The target is a DUF6415 family natural product biosynthesis protein from Streptomyces.

Target sequence: MTTAPGTVPRWVPKHDAAALADILAKAKAWQPLVIAGIFEDLDLALESPQPPPVEDLTALIGRLREHFRRLRDIAVSDPKFPPSDELEAVIKQGTPLYEAETPAGYRSALGLARRLAYAVHDLLDELITTLQDTE

Starting minibinder: SAEEIIRQKERFIELLKEYIEAVKAGDEEAMRRVARQLVPVLEYLIPELRSSFMDGAERELERDFSELLEELREFLAQ

Structure prediction before any mutation:
């Protein structure tokens, strides 16, 4: 039966518990892109006065690969803003380093880490340049 | 800052857990109390997500956060 004029109906949530749980799962999986953390890893690979122990080097290479993958995904994921020729070039140059097996020898692995760090730096720099040009 | 984004993400996760439990319980007073805390967290996180460095998963999350914020504001306005 209708209520008196001016009575507001009881509020009903648009998101039920299942919809909210889905948002929660996505929020838990979300790893915010932390530019400072990328620069920290670049510094470790390129500027550290002492080379890292082998365990730390292996972990660093893994993080640099993940940075490259993540930045590449950002560069190519929006169909409204396809990558520039420059951005495509740095992706193409870095992809063999991203795909390379980590060498067994420490010095060779350090060389991979340094080259991969340069590829990550170039990709990040070009992404930043693209943003400045579109603003 | 990066530290603040992570802190607000963790706060959102904890508050959303509380909100889900309040919704399951039908506890409107608890829903309002938690919603008042969720709104400023979403108001912080949404602009941080809208930065030009979003991948596809982050774009989905930004839409979800925006729709949730709209609902919470409507709820708190009644």
């Amino acid at each position: 039966m209708t209520t008196a004029p001016g009575t507001v109906p009881r509020w009903v949530p648009k998101h039920d518990a299942a919809a909210l749980a889905d948002i929660l799962a996505k929020a838990k999986a979300w790893q915010p892109l932390v530019i400072a953390g990328i620069f920290e890893d670049l510094d470790l690979a390129l500027e550290s006065p002492q080379p890292p122990p082998v365990e730390d080097l292996t972990a660093l290479i893994g993080r640099l690969r993940e940075h490259f993958r993540r930045l590449r995904d950002i560069a190519v994921s929006d169909p409204k803003f396809p990558p520039s020729d420059e951005l495509e070039a740095v992706i193409k140059q870095g992809t063999p380093l991203y795909e390379a097996e980590t060498p067994a020898g420490y010095r060779s692995a350090l060389g991979l880490a340094r080259r991969l760090a340069y590829a990550v730096h170039d990709l990040l720099d070009e992404l930043i340049t693209t943003l400045q040009d579109t603003e | 800052s990066a530290e603040e984004i992570i802190r607000q993400k963790e706060r959102f996760i904890e508050l959303l857990k509380e909100y889900i439990e309040a919704v399951k319980a039908g506890d409107e007073e608890a829903m309002r109390r938690v919603a008042r805390q969720l709104v400023p967290v979403l108001e912080y996180l949404i602009p941080e997500l809208r930065s030009s460095f979003m991948d596809g998963a982050e774009r989905e999350l930004e839409r979800d956060f925006s729709e949730l914020l709209e609902e919470l504001r409507e709820f708190l306005a009644q």

All structures and outcomes here are computed predictions, not experimental measurements.

The first step makes K24R, S52L and E58D in the binder. K24 rests on target A17, S52 has no stable partner, and E58 lies against target W30, hydrogen-bonds to it and forms a salt bridge with target R70. Relative to the start, this variant probably binds the same, and it is set aside. R24 keeps its contact, while L52 and D58 only graze the region around target W30. The salt bridges from position 58 and from binder R59 to target D78 both disappear, and the contacts do not explain why this costs so little.

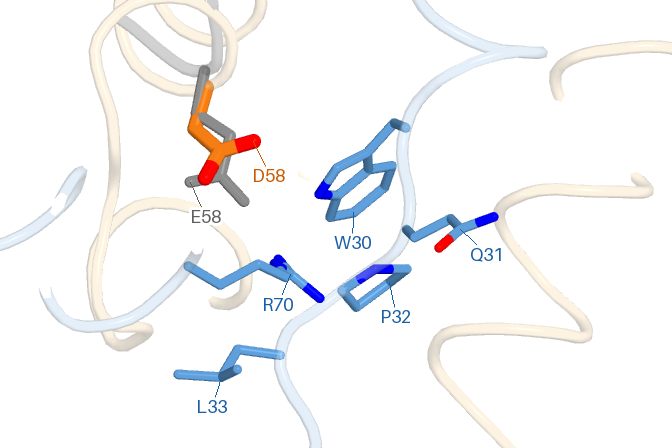
E58D, with the old side chain in gray, the new one in orange, and target W30, Q31, P32, L33 and R70 in blue. Throughout, dashed lines are the polar contacts of just the one model drawn; a bond that most other predictions lack is treated as absent in the text.

Next come I5T and I13V in the binder's first helix, where I5 touches target W30 and P32, and I13 touches target L24, A27 and K28. The predicted verdict is an improved binder, which becomes the current lead. Both smaller residues keep their partners, and binder K9 gains a hydrogen bond to the backbone of target K28. The helix may sit more comfortably, though neither change can be credited alone.

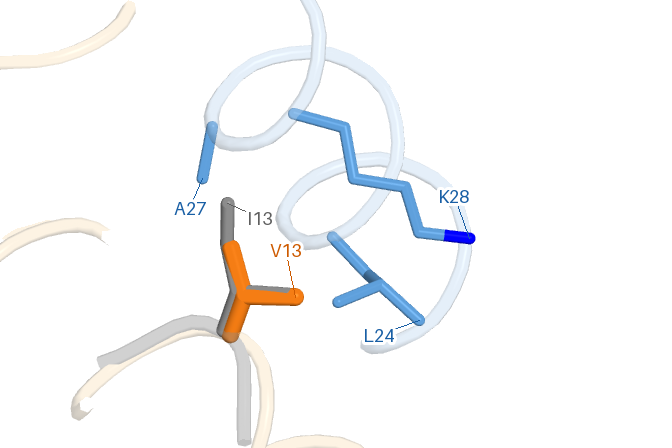
I13V beside target L24, A27 and K28.

F53R changes a binder loop residue that sits among target L33, I35, I74, L127, I128 and L131. The computed consequence for complex formation is a loss. Arginine gives up most of that patch and touches target F81 and L131, probably because its charge is poorly accommodated among nonpolar side chains.

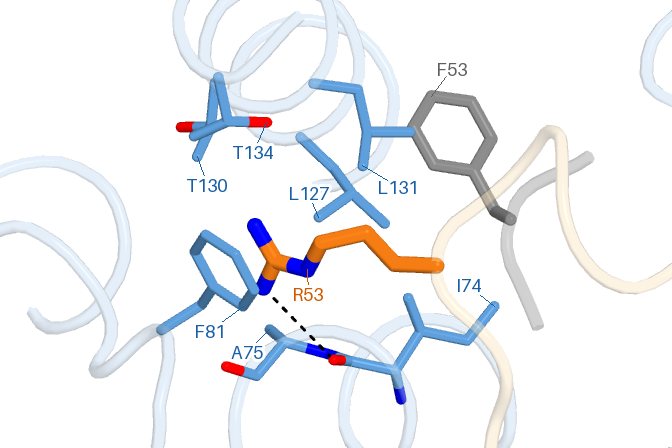
F53R with target residues including I74, F81, L127 and L131.

L68H and F75V alter the binder's third helix, where L68 meets target H15 and F75 meets target W11. This pair probably binds as well as the current lead, which stays. H68 only brushes the target, while V75 still reaches W11, suggesting that an aromatic ring is not essential at 75.

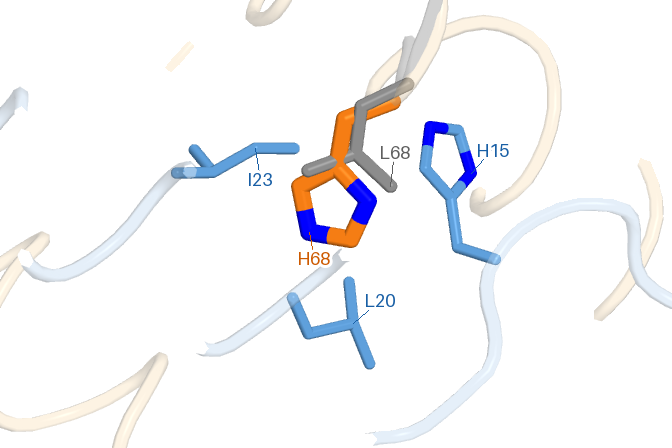
L68H near target H15, L20 and I23.

R59Q replaces a binder arginine that lies against target D78 and forms a salt bridge with it. The prediction is an impaired binder. Glutamine makes only faint contact with target S77. Losing the charge pair is a plausible cause, although the first step lost it without a net penalty, so the arginine may contribute in other ways too.

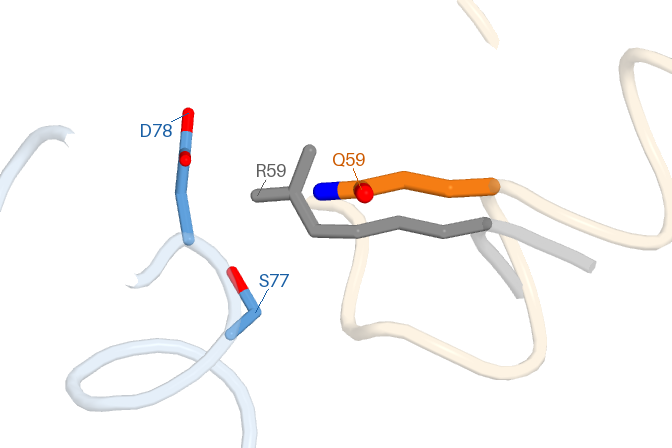
R59Q near target S77 and D78.

F53M returns to the binder phenylalanine in the nonpolar patch around target L33, I74 and L131. The modelled effect on binding is a gain, and M53 enters the current lead. Methionine keeps those partners despite touching less of the patch. Binder G56 gains a backbone hydrogen bond to target D73, and binder E74 reaches target W11. A flexible, uncharged chain may satisfy the patch while letting the neighboring backbone settle.

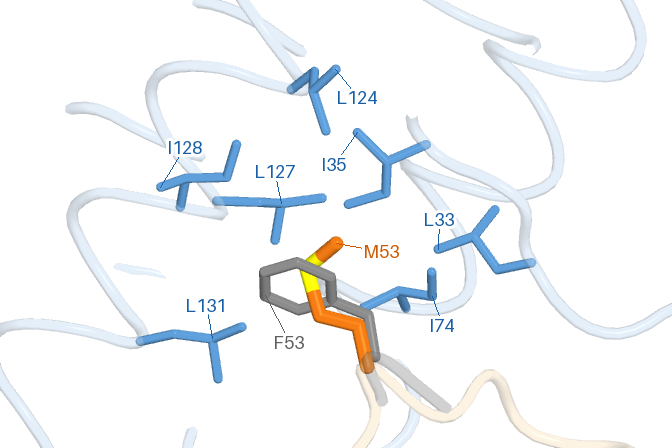
F53M among target residues including L33, I35, I74 and L131.

The next step combines V13I and L16Q. Binder V13 touches target L24, A27 and K28, and binder L16 touches target I23 and L24. Predicted binding matches the current lead, and neither change is kept. I13 has the same partners as valine, while Q16 stays against target L24 and hydrogen-bonds to the backbone of target L20. That bond may offset the one binder K9 loses to target K28.

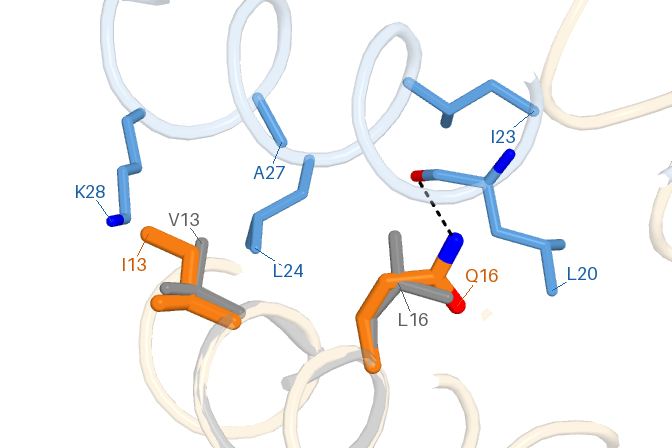
V13I and L16Q with target L20, I23, L24, A27 and K28.

V13L, D55N and E60L follow. Binder V13 sits against target L24, A27 and K28, while D55 and E60 form salt bridges with target R70 and K26, respectively. The computed verdict is an impaired binder. L13 keeps its partners, but N55 merely skims target S77 and L60 has no lasting contact. Removing the acids that face these basic residues is the likeliest cause, though the step does not separate the changes.

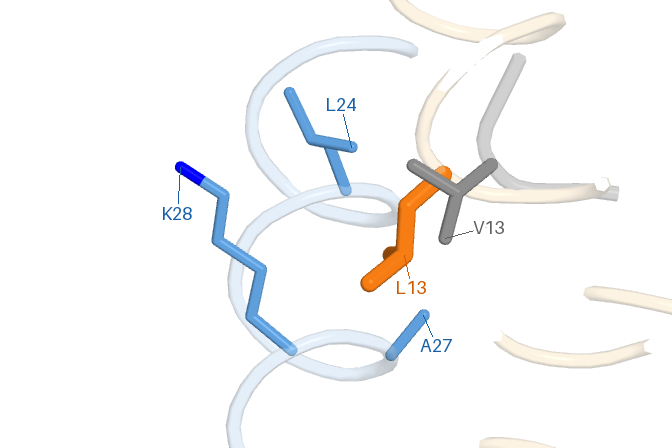
V13L against target L24, A27 and K28.

D55Y replaces the binder aspartate that pairs with target R70 and lies beside the like-charged target D73. The predicted consequence is a large loss. Tyrosine reaches target I74 and L131, but the salt bridge goes, along with the bond from binder G56 to target D73 and the contacts of binder T5 with target W30 and binder I6 with target P32. Both replacements tried at 55 remove its charge, which suggests that pairing with R70 outweighs any repulsion from D73.

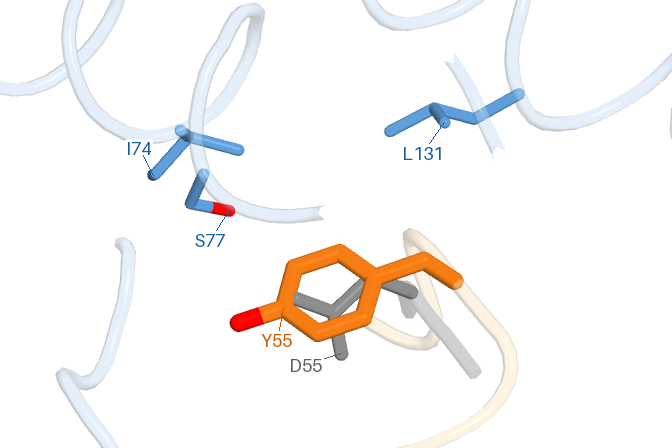
D55Y near target I74, S77 and L131, with the old binder laid onto the new pose.

V13M, G56K and E58V are tried together. Binder V13 contacts target L24, A27 and K28, the G56 backbone bonds to target D73, and E58 engages target W30 and R70. Relative to the current lead, this variant probably binds far worse. The pose shifts: M13 keeps its partners, K56 meets target S77 and D78, and V58 hardly reaches target W30. Since E58D gave up similar contacts without a net penalty, the crowding of a lysine at 56 or the loss of the acid at 58 may matter, but no change is isolated.

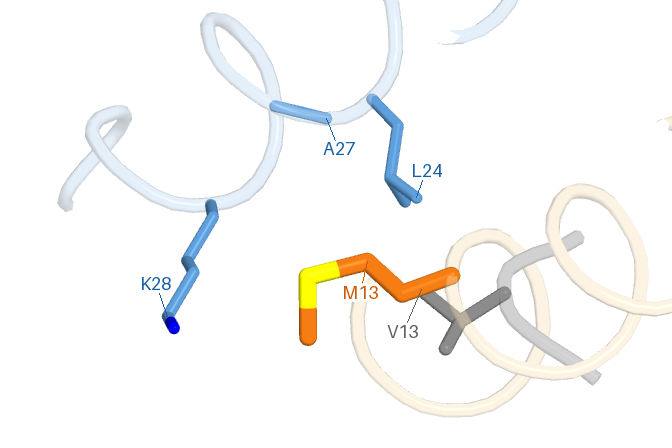
V13M beside target L24, A27 and K28.

L49V shortens a residue in the binder's second helix that leans on target W30. The modelled verdict is an impaired binder. Valine still touches W30, but binder G56 loses its bond to target D73 and binder I6 leaves target P32. Valine has less reach and suits a helix less well than leucine, so it may subtly alter how the binder seats around the tryptophan.

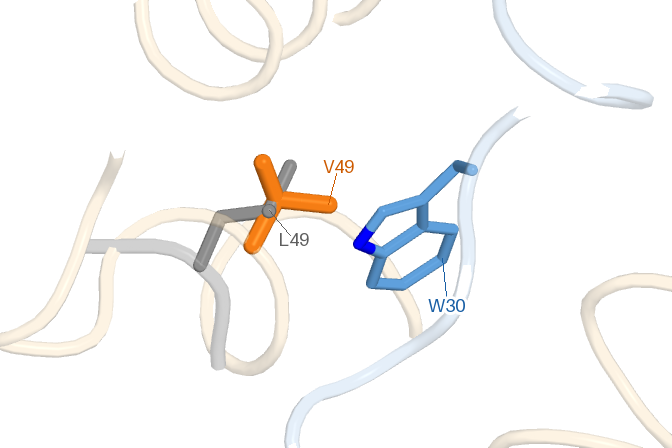
L49V next to target W30.

I6M, F12H and S51G come next. Binder I6 touches target P32, F12 touches target I23 and A27, and S51 has no consistent partner. The computed effect on complex formation is a gain, and all three changes join the current lead. M6 stays on P32, H12 makes only slight contact, and G51 still makes none that persists. The contacts do not explain the improvement, and no single change can claim it.

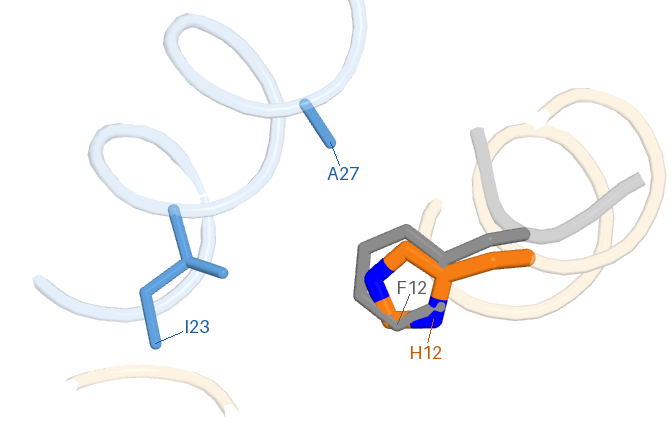
F12H near target I23 and A27.

L16W and D64W introduce large aromatic side chains. Binder L16 contacts target L20, I23 and L24, while binder D64 touches target I23 and forms a salt bridge with target K26. This variant probably binds far worse than the current lead. W16 retains only target L20, W64 retains only target I23, and neighboring binder residues V13, K17 and F65 lose contacts. The rings may be too bulky for closely fitted helices, with the lost salt bridge adding to the cost.

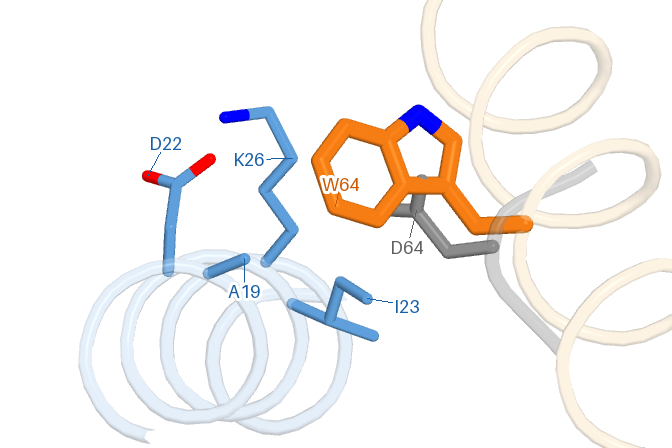
D64W with target A19, D22, I23 and K26.

V13I is now tested alone, at the binder position facing target L24, A27 and K28. The prediction is an equivalent binder, so valine stays. Isoleucine touches the same residues, and the site appears to accept either. This hints that I5T mattered in the earlier gain with I13V, although the rest of the binder has changed since.

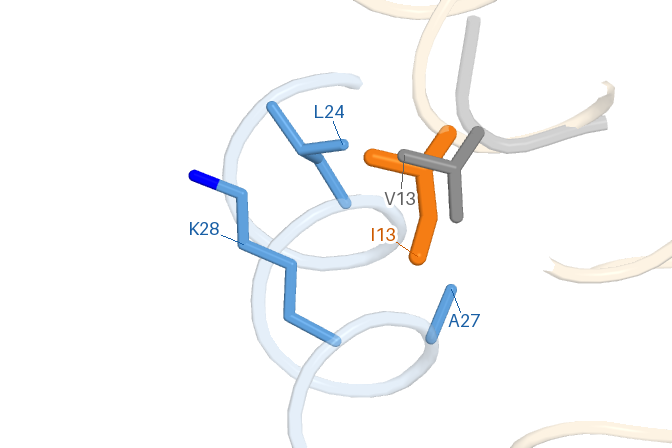
V13I against target L24, A27 and K28.

L16Q is also tested alone, replacing the binder leucine that meets target L20, I23 and L24. It makes no predicted difference to binding and is not kept. Glutamine again touches target L24 and hydrogen-bonds to the backbone of target L20. Being close to leucine in size, it may fit well enough to trade nonpolar contact for a polar bond.

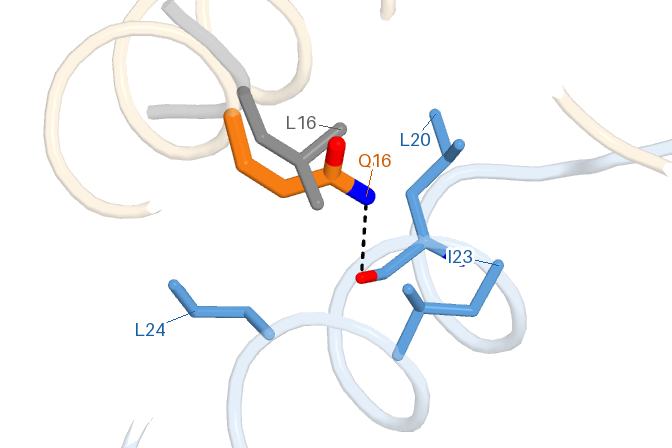
L16Q among target L20, I23 and L24.

K24S, E67Q and Q78L alter the margins of the interface. Binder K24 touches target A17, E67 grazes target H15, and Q78 touches target W11. The variant probably binds the same as the current lead, which is retained. S24 almost lets go of A17, while Q67 and L78 behave like their predecessors, suggesting that these positions are permissive.

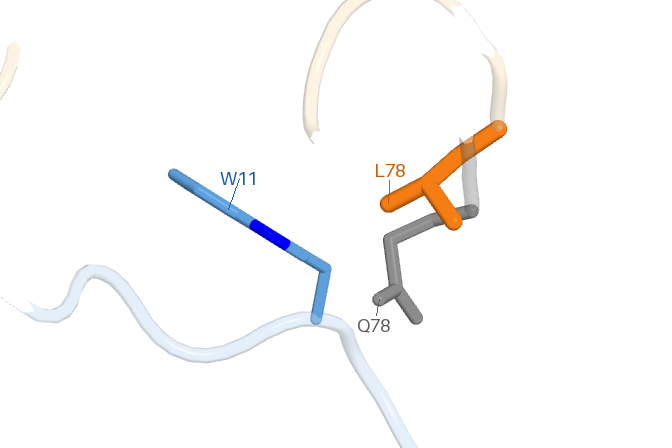
Q78L beside target W11.

L61M changes a binder leucine lying against target K26, A27 and W30. The computed verdict is an equivalent binder, and leucine remains. Methionine loses A27 but keeps K26 and W30, so a nonpolar chain of similar size seems sufficient.

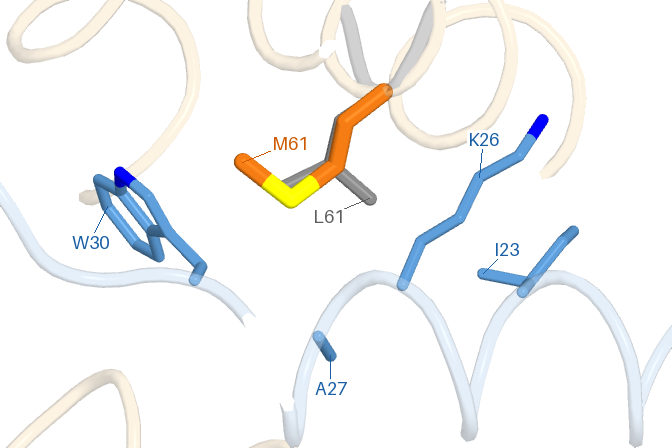
L61M with target I23, K26, A27 and W30.

The best design overall carries I5T, I6M, F12H, I13V, S51G and F53M. It is predicted to bind far better than the start, with a confidently modelled interface.

Final sequence: SAEETMRQKERHVELLKEYIEAVKAGDEEAMRRVARQLVPVLEYLIPELRGSMMDGAERELERDFSELLEELREFLAQ

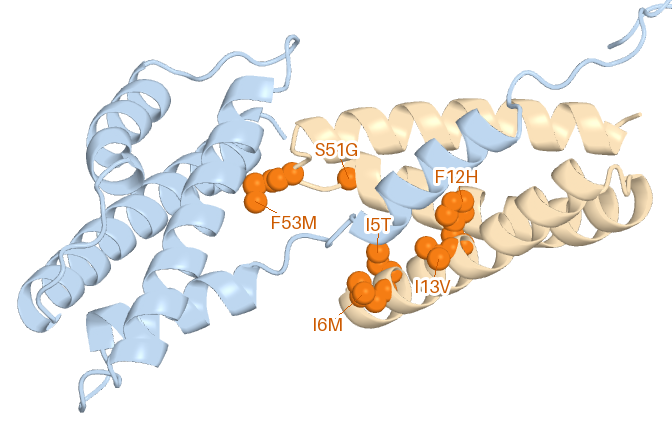
The final complex, with the target in pale blue, the binder in pale orange, and side chains that differ from the start as orange spheres.

The predictions favor a binder that surrounds target W30, here with T5, K9, L45, L49, E58 and L61, and covers the target helix from L20 to K28 with moderately sized side chains. Leucine is preferred to valine at binder position 49. Valine or isoleucine serves at 13, leucine or glutamine at 16, and leucine or methionine at 61. Position 53 needs a nonpolar side chain for the patch around target L33, I74 and L131, with methionine the best of those tried.

Around this core, the predictions favor complementary charges: binder D55 facing target R70, and binder R59 facing target D78. It is also prudent to keep E58 by target R70, G56 by target D73, and E60 and D64 by target K26, though these were changed only in combinations. Binder E71 hydrogen-bonds to target K14 and H15 but was never varied, while positions 24, 67, 68, 75 and 78 appear tolerant. The changes to avoid are arginine at 53, loss of the charge at 55 or 59, and paired tryptophans at 16 and 64.